Engineer: The target is an anti-sigma factor antagonist from Phycisphaerae: MSELRTSTEMVPSARVEGDALVLSVRGEIDLHNSPELRTEVLDLLNKQSPKRLILNLGQVPYMDSSAIAVLVESLQKVRKSGGRVLLTDLQPRVKSLLEIARLGSIFVICKDEAEALTK

The starting minibinder is: GLEEIFKKMEEVLEGEGVDKEIVKEVLKQMKEALEALGVPEKYLKIFEKLLKALEEVDEDSEFEILRIFIIAIYFFNKALEEKEKEKKKKQ

Co-folded model of the target and the binder:
Amino acid sequence: MSELRTSTEMVPSARVEGDALVLSVRGEIDLHNSPELRTEVLDLLNKQSPKRLILNLGQVPYMDSSAIAVLVESLQKVRKSGGRVLLTDLQPRVKSLLEIARLGSIFVICKDEAEALTK
Amino acid sequence: GLEEIFKKMEEVLEGEGVDKEIVKEVLKQMKEALEALGVPEKYLKIFEKLLKALEEVDEDSEFEILRIFIIAIYFFNKALEEKEKEKKKKQ
């Protein structure tokens, strides 16, 4: 496991475990702050090129369409190198948003990071 | 049919990038399907606004094209959900 420096408060921690890049995300993510999240996630993806991007959303009570677009863009970027995106610790509002939009099938939804690391 | 639209949605989302013309075609197909299903007019107006917004976005602005697509997907599924609730209330 290798701890990485992060540049925004929205990503309080990042680490590498094997072929996985594990990010913790914090806060309500919307149009105003999604550009900062986007930049940090893309920078980490460019440097690490992981097979699994694991996003722990346990401290994210709310996401809008801009936030979801960051997740999908991250998926498209990781898939260029043959990888996938796993989402963990979903709070009810975010889980409901993904279910309504039927976006759950393109991500791997896990209870927690431990489950995601077994995939 | 709806199955083809859902298949195209997944193909775009899971692709290597976002093509403006492909997304525009999917949005048109979504609007046509909703129109044929007789969903409330508010949903058709939303798709009109989304298609106009998409026309104004540069082909190279893949993130903005994707954002519009995500909004479209959300309202497409919301409209289908409302139509299904109407059918169940009649039963």
């Amino acid at each position: 496991m290798s701890e990485l420096r992060t540049s925004t408060e929205m990503v309080p921690s990042a680490r590498v475990e094997g072929d996985a890049l594990v990010l913790s995300v914090r806060g309500e993510i919307d149009l105003h702050n999604s550009p900062e999240l986007r930049t940090e996630v893309l920078d980490l993806l460019n440097k690490q090129s992981p097979k699994r991007l694991i996003l722990n959303l346990g401290q994210v009570p709310y996401m809008d369409s801009s936030a979801i677009a960051v997740l999908v863009e991250s998926l498209q970027k990781v898939r260029k190198s043959g990888g996938r995106v796993l989402l963990t610790d979903l709070q009810p509002r975010v889980k409901s948003l993904l279910e309504i939009a039927r976006l759950g099938s393109i991500f791997v939804i896990c209870k927690d990071e431990a489950e995601a690391l077994t995939k | 049919g709806l199955e083809e639209i859902f298949k195209k949605m997944e193909e775009v989302l899971e692709g290597e990038g976002v093509d403006k013309e492909i997304v525009k075609e999917v949005l048109k197909q979504m609007k046509e399907a909703l129109e044929a299903l007789g969903v409330p007019e508010k949903y058709l107006k939303i798709f009109e606004k989304l298609l106009k917004a998409l026309e104004e976005v540069d082909e190279d602005s893949e993130f903005e094209i994707l954002r519009i697509f995500i909004i479209a997907i959300y309202f497409f599924n919301k409209a289908l959900e409302e139509k299904e609730k109407e059918k169940k209330k009649k039963q």

Where do they meet?

Analyst: On a mostly helical target surface. The binder's first helix and following loop meet target V72, Q76, R79, K80 and I106. Its fourth helix lies across target S65 to E73 and L97 to R102. All structures and outcomes here are computed by structure prediction, not measured.

Engineer: Each variant edits the best binder so far, the reference. Do G15Q, F63I and I70M compromise binding?

Analyst: Yes, severely, by prediction. Q15 adds a backbone hydrogen bond to target Q76 and M70 reaches target V72, but the smaller I63 loses target V70. Any of them could be responsible.

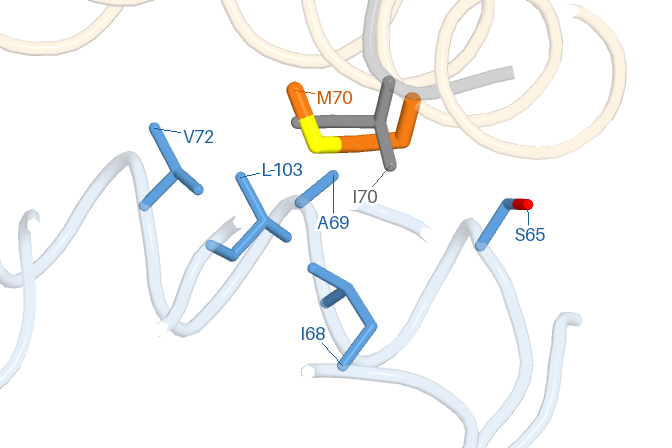
I70M near target S65, I68, A69 and V72, with the old side chain gray, the new orange and target residues blue. In every panel, a dashed line is a polar contact in that particular model; the discussion ignores those that don't recur across predictions.

Engineer: How do G1S, E16D and E81R alter recognition?

Analyst: Predicted recognition improves, making this the reference. In the loop, D16 trades packing and a backbone hydrogen bond with target K80 for a salt bridge. R81 grazes target I100, and S1 makes no lasting contact. The charge pairing may help, but it isn't isolated.

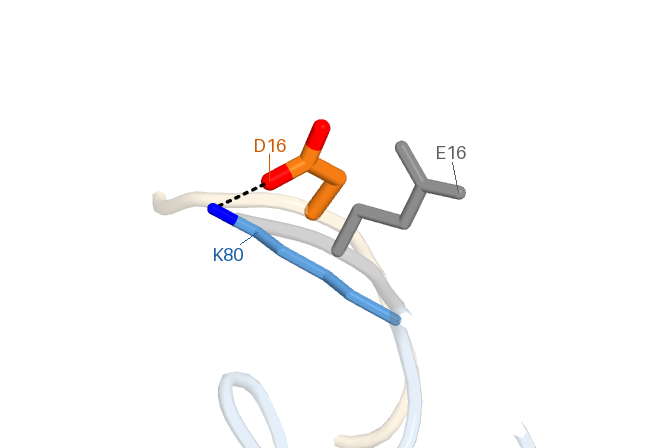
E16D beside target K80.

Engineer: Would the binder bind better or worse after L13S, F63M and I73Y?

Analyst: Far worse, the prediction suggests, with no reliable placement. L13 normally covers target V72 and I106, F63 target A69 and V70, and I73 target A101 and L103. Disturbing three hydrophobic contacts together may be too much.

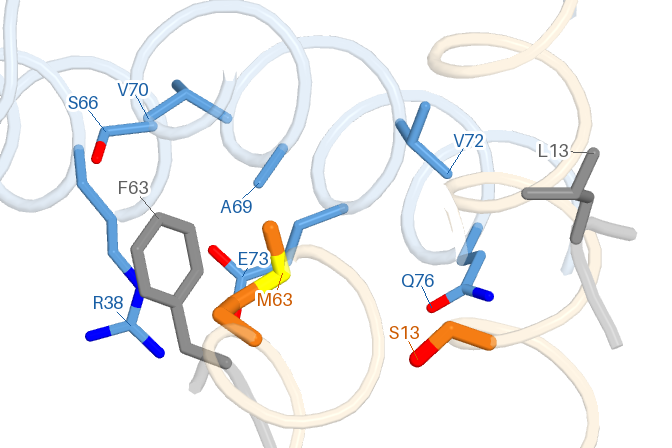
F63M and L13S overlaid on the reference pose, near target R38, V70, V72 and Q76.

Engineer: Could L13E, E14D and R67Q give a tighter hold?

Analyst: No, a much looser one is predicted, again without a dependable pose. L13E puts a charge where leucine meets hydrophobic target residues, a plausible cost. E14D also shortens the partner of target R79, and R67Q changes a contact with target S65 and S66.

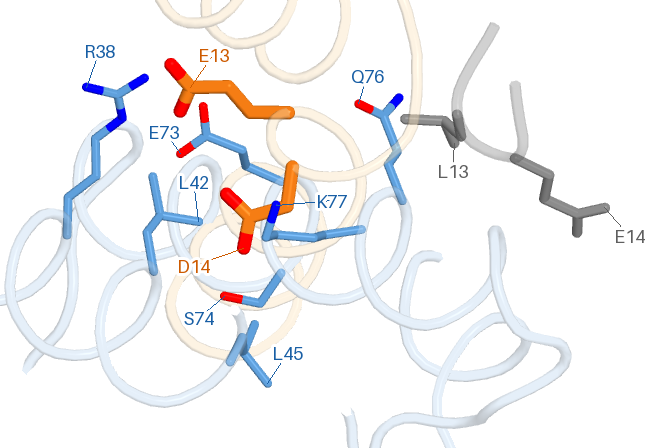
L13E and E14D overlaid on the reference pose, with target R38, E73 and Q76.

Engineer: Suppose R67T and I71A are introduced. What happens?

Analyst: Predicted binding improves, and both edits join the reference. In the fourth helix, T67 keeps target S66 but releases S65, which A71 now only brushes. Smaller side chains may fit better against these serines, though the contacts show no obvious gain.

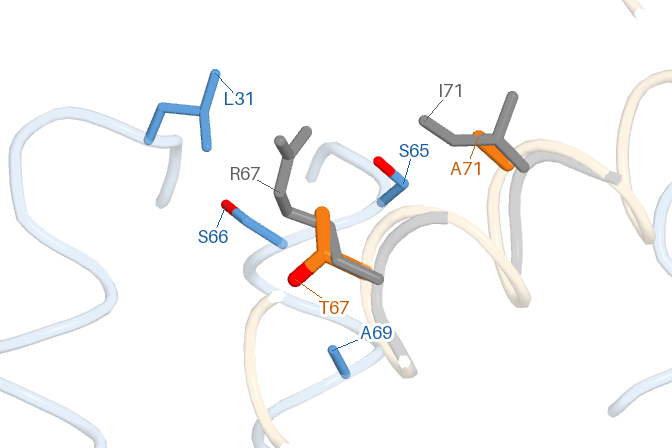
R67T and I71A near target S65, S66 and A69.

Engineer: Do G15Q, L66N and N77Y compromise binding?

Analyst: Yes, the predicted loss is large. Q15 again bonds to target Q76, but polar N66 gives up leucine's close fit against target A69, V72 and E73. Y77 still touches target A101 and R102, yet lacks asparagine's hydrogen bond to the A101 backbone. Either loss could matter.

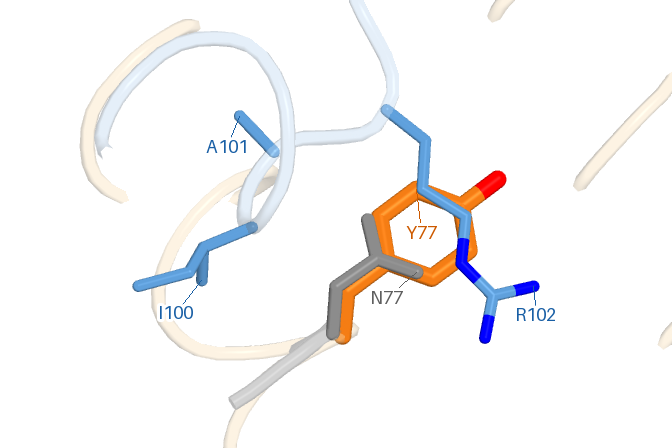
N77Y beside target I100, A101 and R102.

Engineer: How do E14L and I70F alter recognition?

Analyst: It worsens sharply in the prediction. L14 keeps contact with target R79 and I106, swapping the R79 salt bridge for a backbone hydrogen bond. F70 loses target A69 and reaches L97 and A101, so its ring may fit awkwardly in this central position.

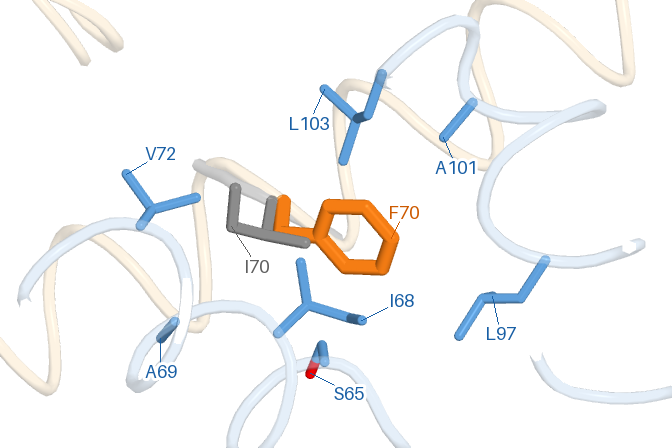
I70F among target I68, A69, L97, A101 and L103.

Engineer: Would binding be better or worse after E14L with F47L?

Analyst: Better, as modelled, so this becomes the reference. L14 makes the same swap, its nonpolar side chain suiting target I106 and the hydrocarbon stem of R79. L47, in the third helix, has no stable target contact, while binder T67 gains a backbone hydrogen bond to target S65. Credit is uncertain, but I70F now looks like the previous variant's problem.

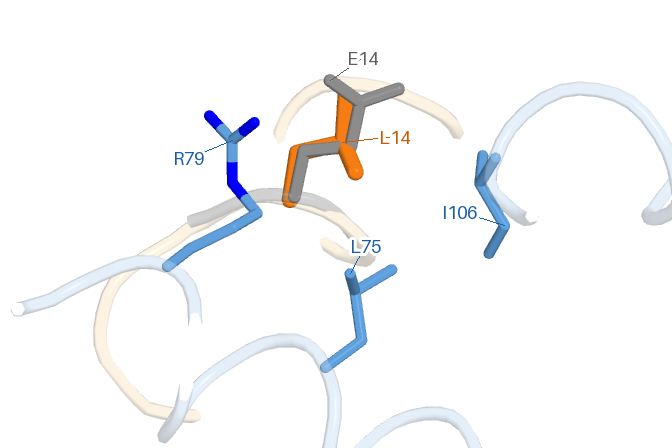
E14L near target L75, R79 and I106.

Engineer: Could L13F and Y74E tighten the hold?

Analyst: No, the expected hold is looser. F13 keeps leucine's contacts and adds target L103. E74 loses target A101 and brings a charge against L97 and I100, which probably prefer tyrosine's ring. Binder N77 also shifts its hydrogen bond from target A101 to I100.

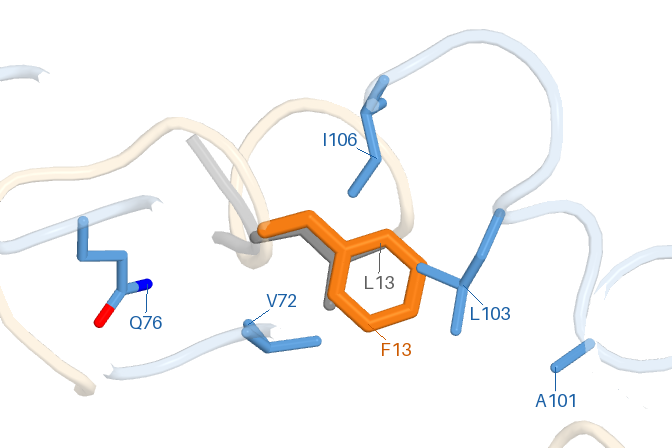
L13F near target V72, L103 and I106.

Engineer: Suppose we introduce V18E and F63N.

Analyst: Binding is predicted to weaken. Loop residue E18 gains a hydrogen bond to target Q76, and N63 one to target E73. But N63 abandons target S66, A69 and V70, keeping only R38. The new polar bonds apparently don't replace the ring's broad coverage.

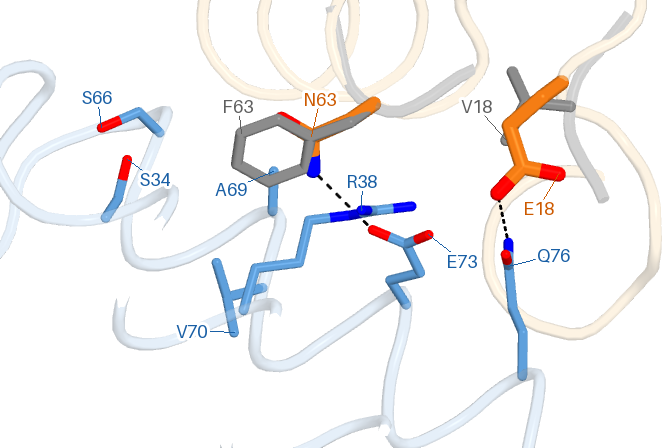
F63N and V18E with target R38, A69, V70, E73 and Q76.

Engineer: Do F6N and K89A compromise binding?

Analyst: No, predicted binding roughly matches the reference, which stays. F6 only skims target R102 and N6 loses that touch. Position 89 has no persistent contact either way, so there seems little to lose.

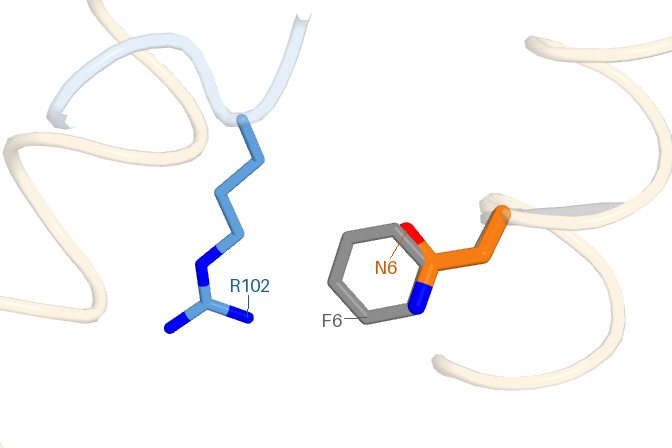
F6N near target R102.

Engineer: How do D16R and K78V alter recognition?

Analyst: Modelled recognition is about unchanged, and neither is kept. R16 rests against target K80 without the salt bridge, and V78 largely withdraws from target I100. Both original contacts therefore look dispensable.

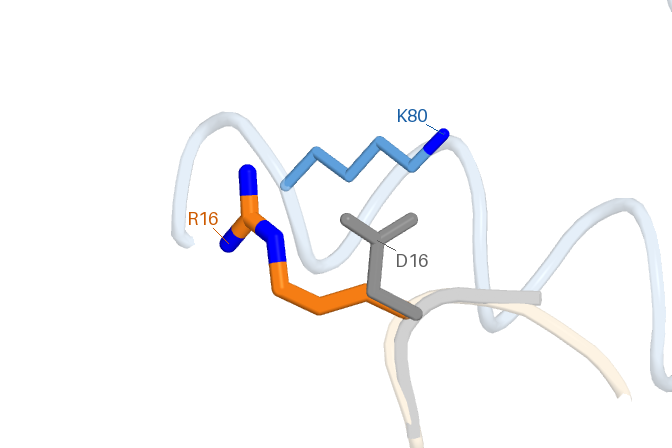
D16R beside target K80.

Engineer: Would binding be better or worse after A71L and Y74D?

Analyst: Worse, according to the prediction. L71 restores packing on target S65, but binder T67 loses its hydrogen bond there. Short, charged D74 scarcely reaches target L97 and I100 and loses A101. Uncovering that hydrophobic patch is a likely cost, though added bulk at 71 may contribute.

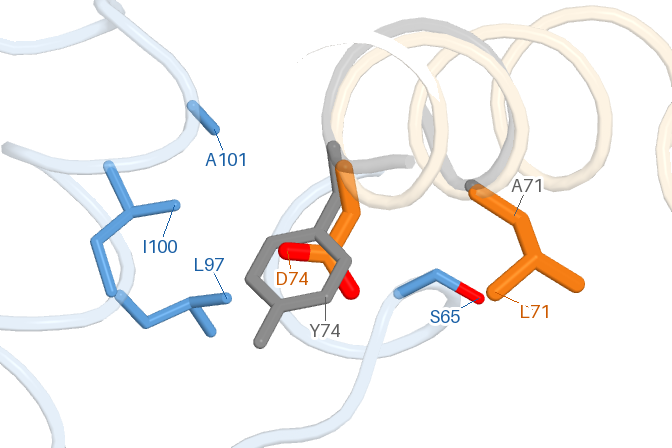
Y74D and A71L near target S65, L97, I100 and A101.

Engineer: Could F6N and R81K give a tighter hold?

Analyst: No, the computed hold stays similar, so the reference stands. N6 again leaves target R102, and K81 drops arginine's contact with target I100. Both positions appear peripheral.

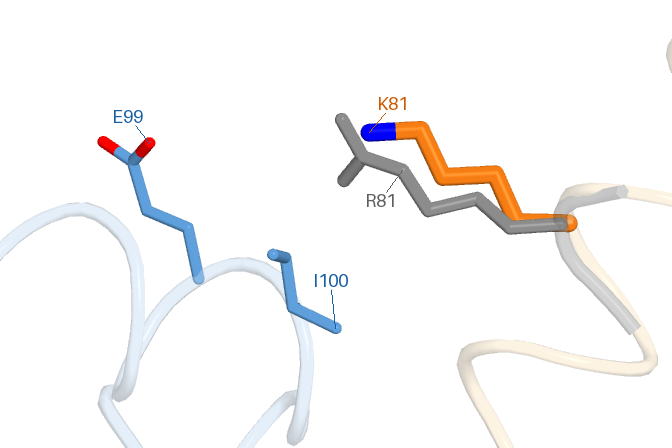
R81K near target E99 and I100.

Engineer: Suppose L14E, T67M and Y74V go in.

Analyst: The prediction is weaker binding. E14 recovers the salt bridge to target R79, but M67 loses target S65, hydrogen bond included, while picking up A69. V74 keeps target L97 but not I100 or A101. Since valine is nonpolar, reach may matter at 74 as well as chemistry.

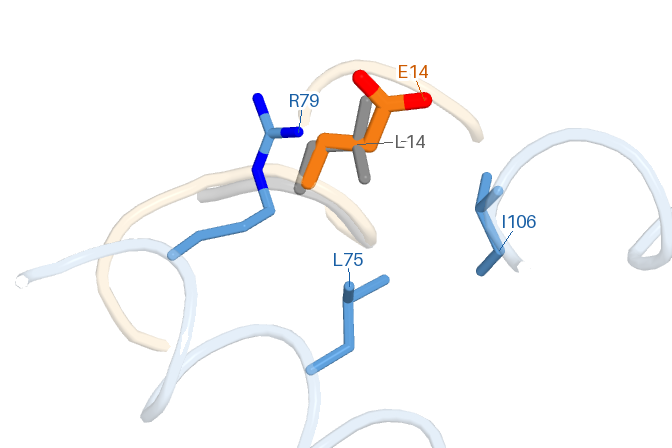
L14E near target L75, R79 and I106.

Engineer: Do V18H and N77D compromise binding?

Analyst: Yes, as modelled. H18, like valine, only grazes target Q76. D77 leaves target A101 and R102 for I100. Aspartate is about asparagine's size, but its side chain cannot donate a hydrogen bond to a backbone carbonyl, which may explain the decline.

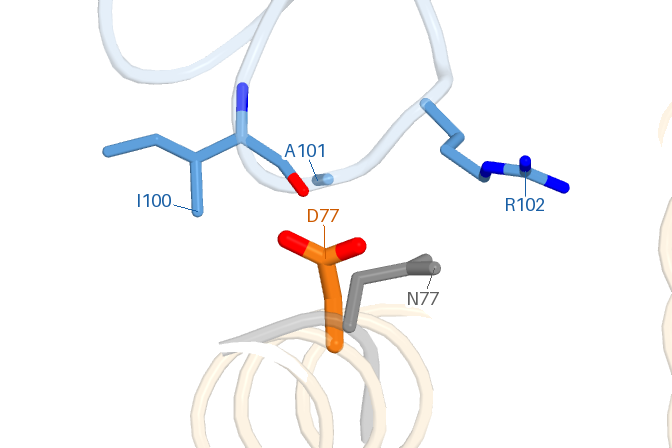
N77D near target I100, A101 and R102.

Engineer: How do D16Q and N77L alter recognition?

Analyst: Predicted recognition worsens. Q16 loses the salt bridge to target K80, and L77 touches target A101 and R102 without the hydrogen bond. Because losing that salt bridge is tolerated in the D16R variant, N77L is the likelier cause.

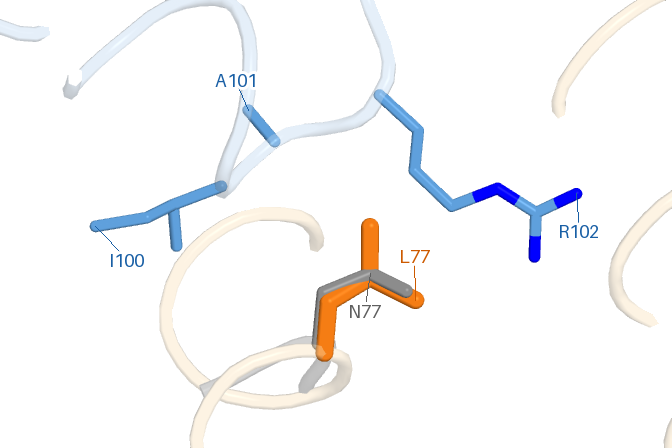
N77L beside target I100, A101 and R102.

Engineer: Which design is best overall?

Analyst: The one carrying G1S, E14L, E16D, F47L, R67T, I71A and E81R. It has a confidently modelled interface and far better predicted binding than the start: SLEEIFKKMEEVLLGDGVDKEIVKEVLKQMKEALEALGVPEKYLKILEKLLKALEEVDEDSEFEILTIFIAAIYFFNKALREKEKEKKKKQ

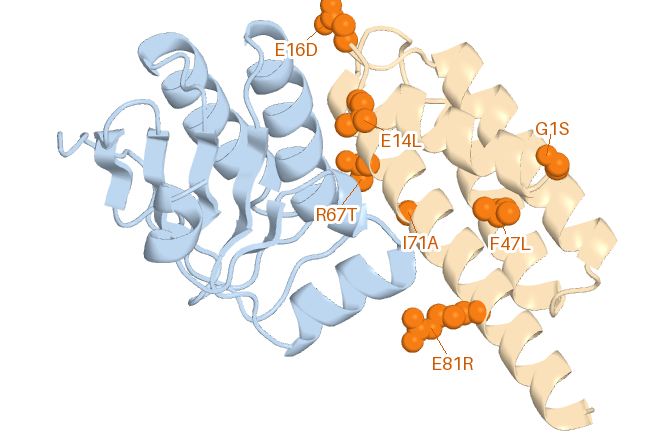
The final complex, with the target pale blue, the binder pale orange and side chains differing from the start as orange spheres.

Engineer: What does this target want from a binder?

Analyst: The predictions favor broad hydrophobic coverage with a few well-placed hydrogen bonds, though edits come in groups, so individual roles are inferred. In the binder's first helix, that means L13 against target V72 and I106, and L14 against R79 and I106. In the fourth, it means aromatic F63 over target A69 and V70, aliphatic L66 and I70 across the centre, and Y74 spanning target L97, I100 and A101. N77 supplies an amide for the target's A101 backbone, and small T67 and A71 suit the target's serines. Binder positions 6, 16, 78, 81 and 89 look tolerant.

Avoid polar replacements at binder positions 13, 63 and 66, a ring at 70, short or acidic side chains at 74, and losing the hydrogen bond at 77.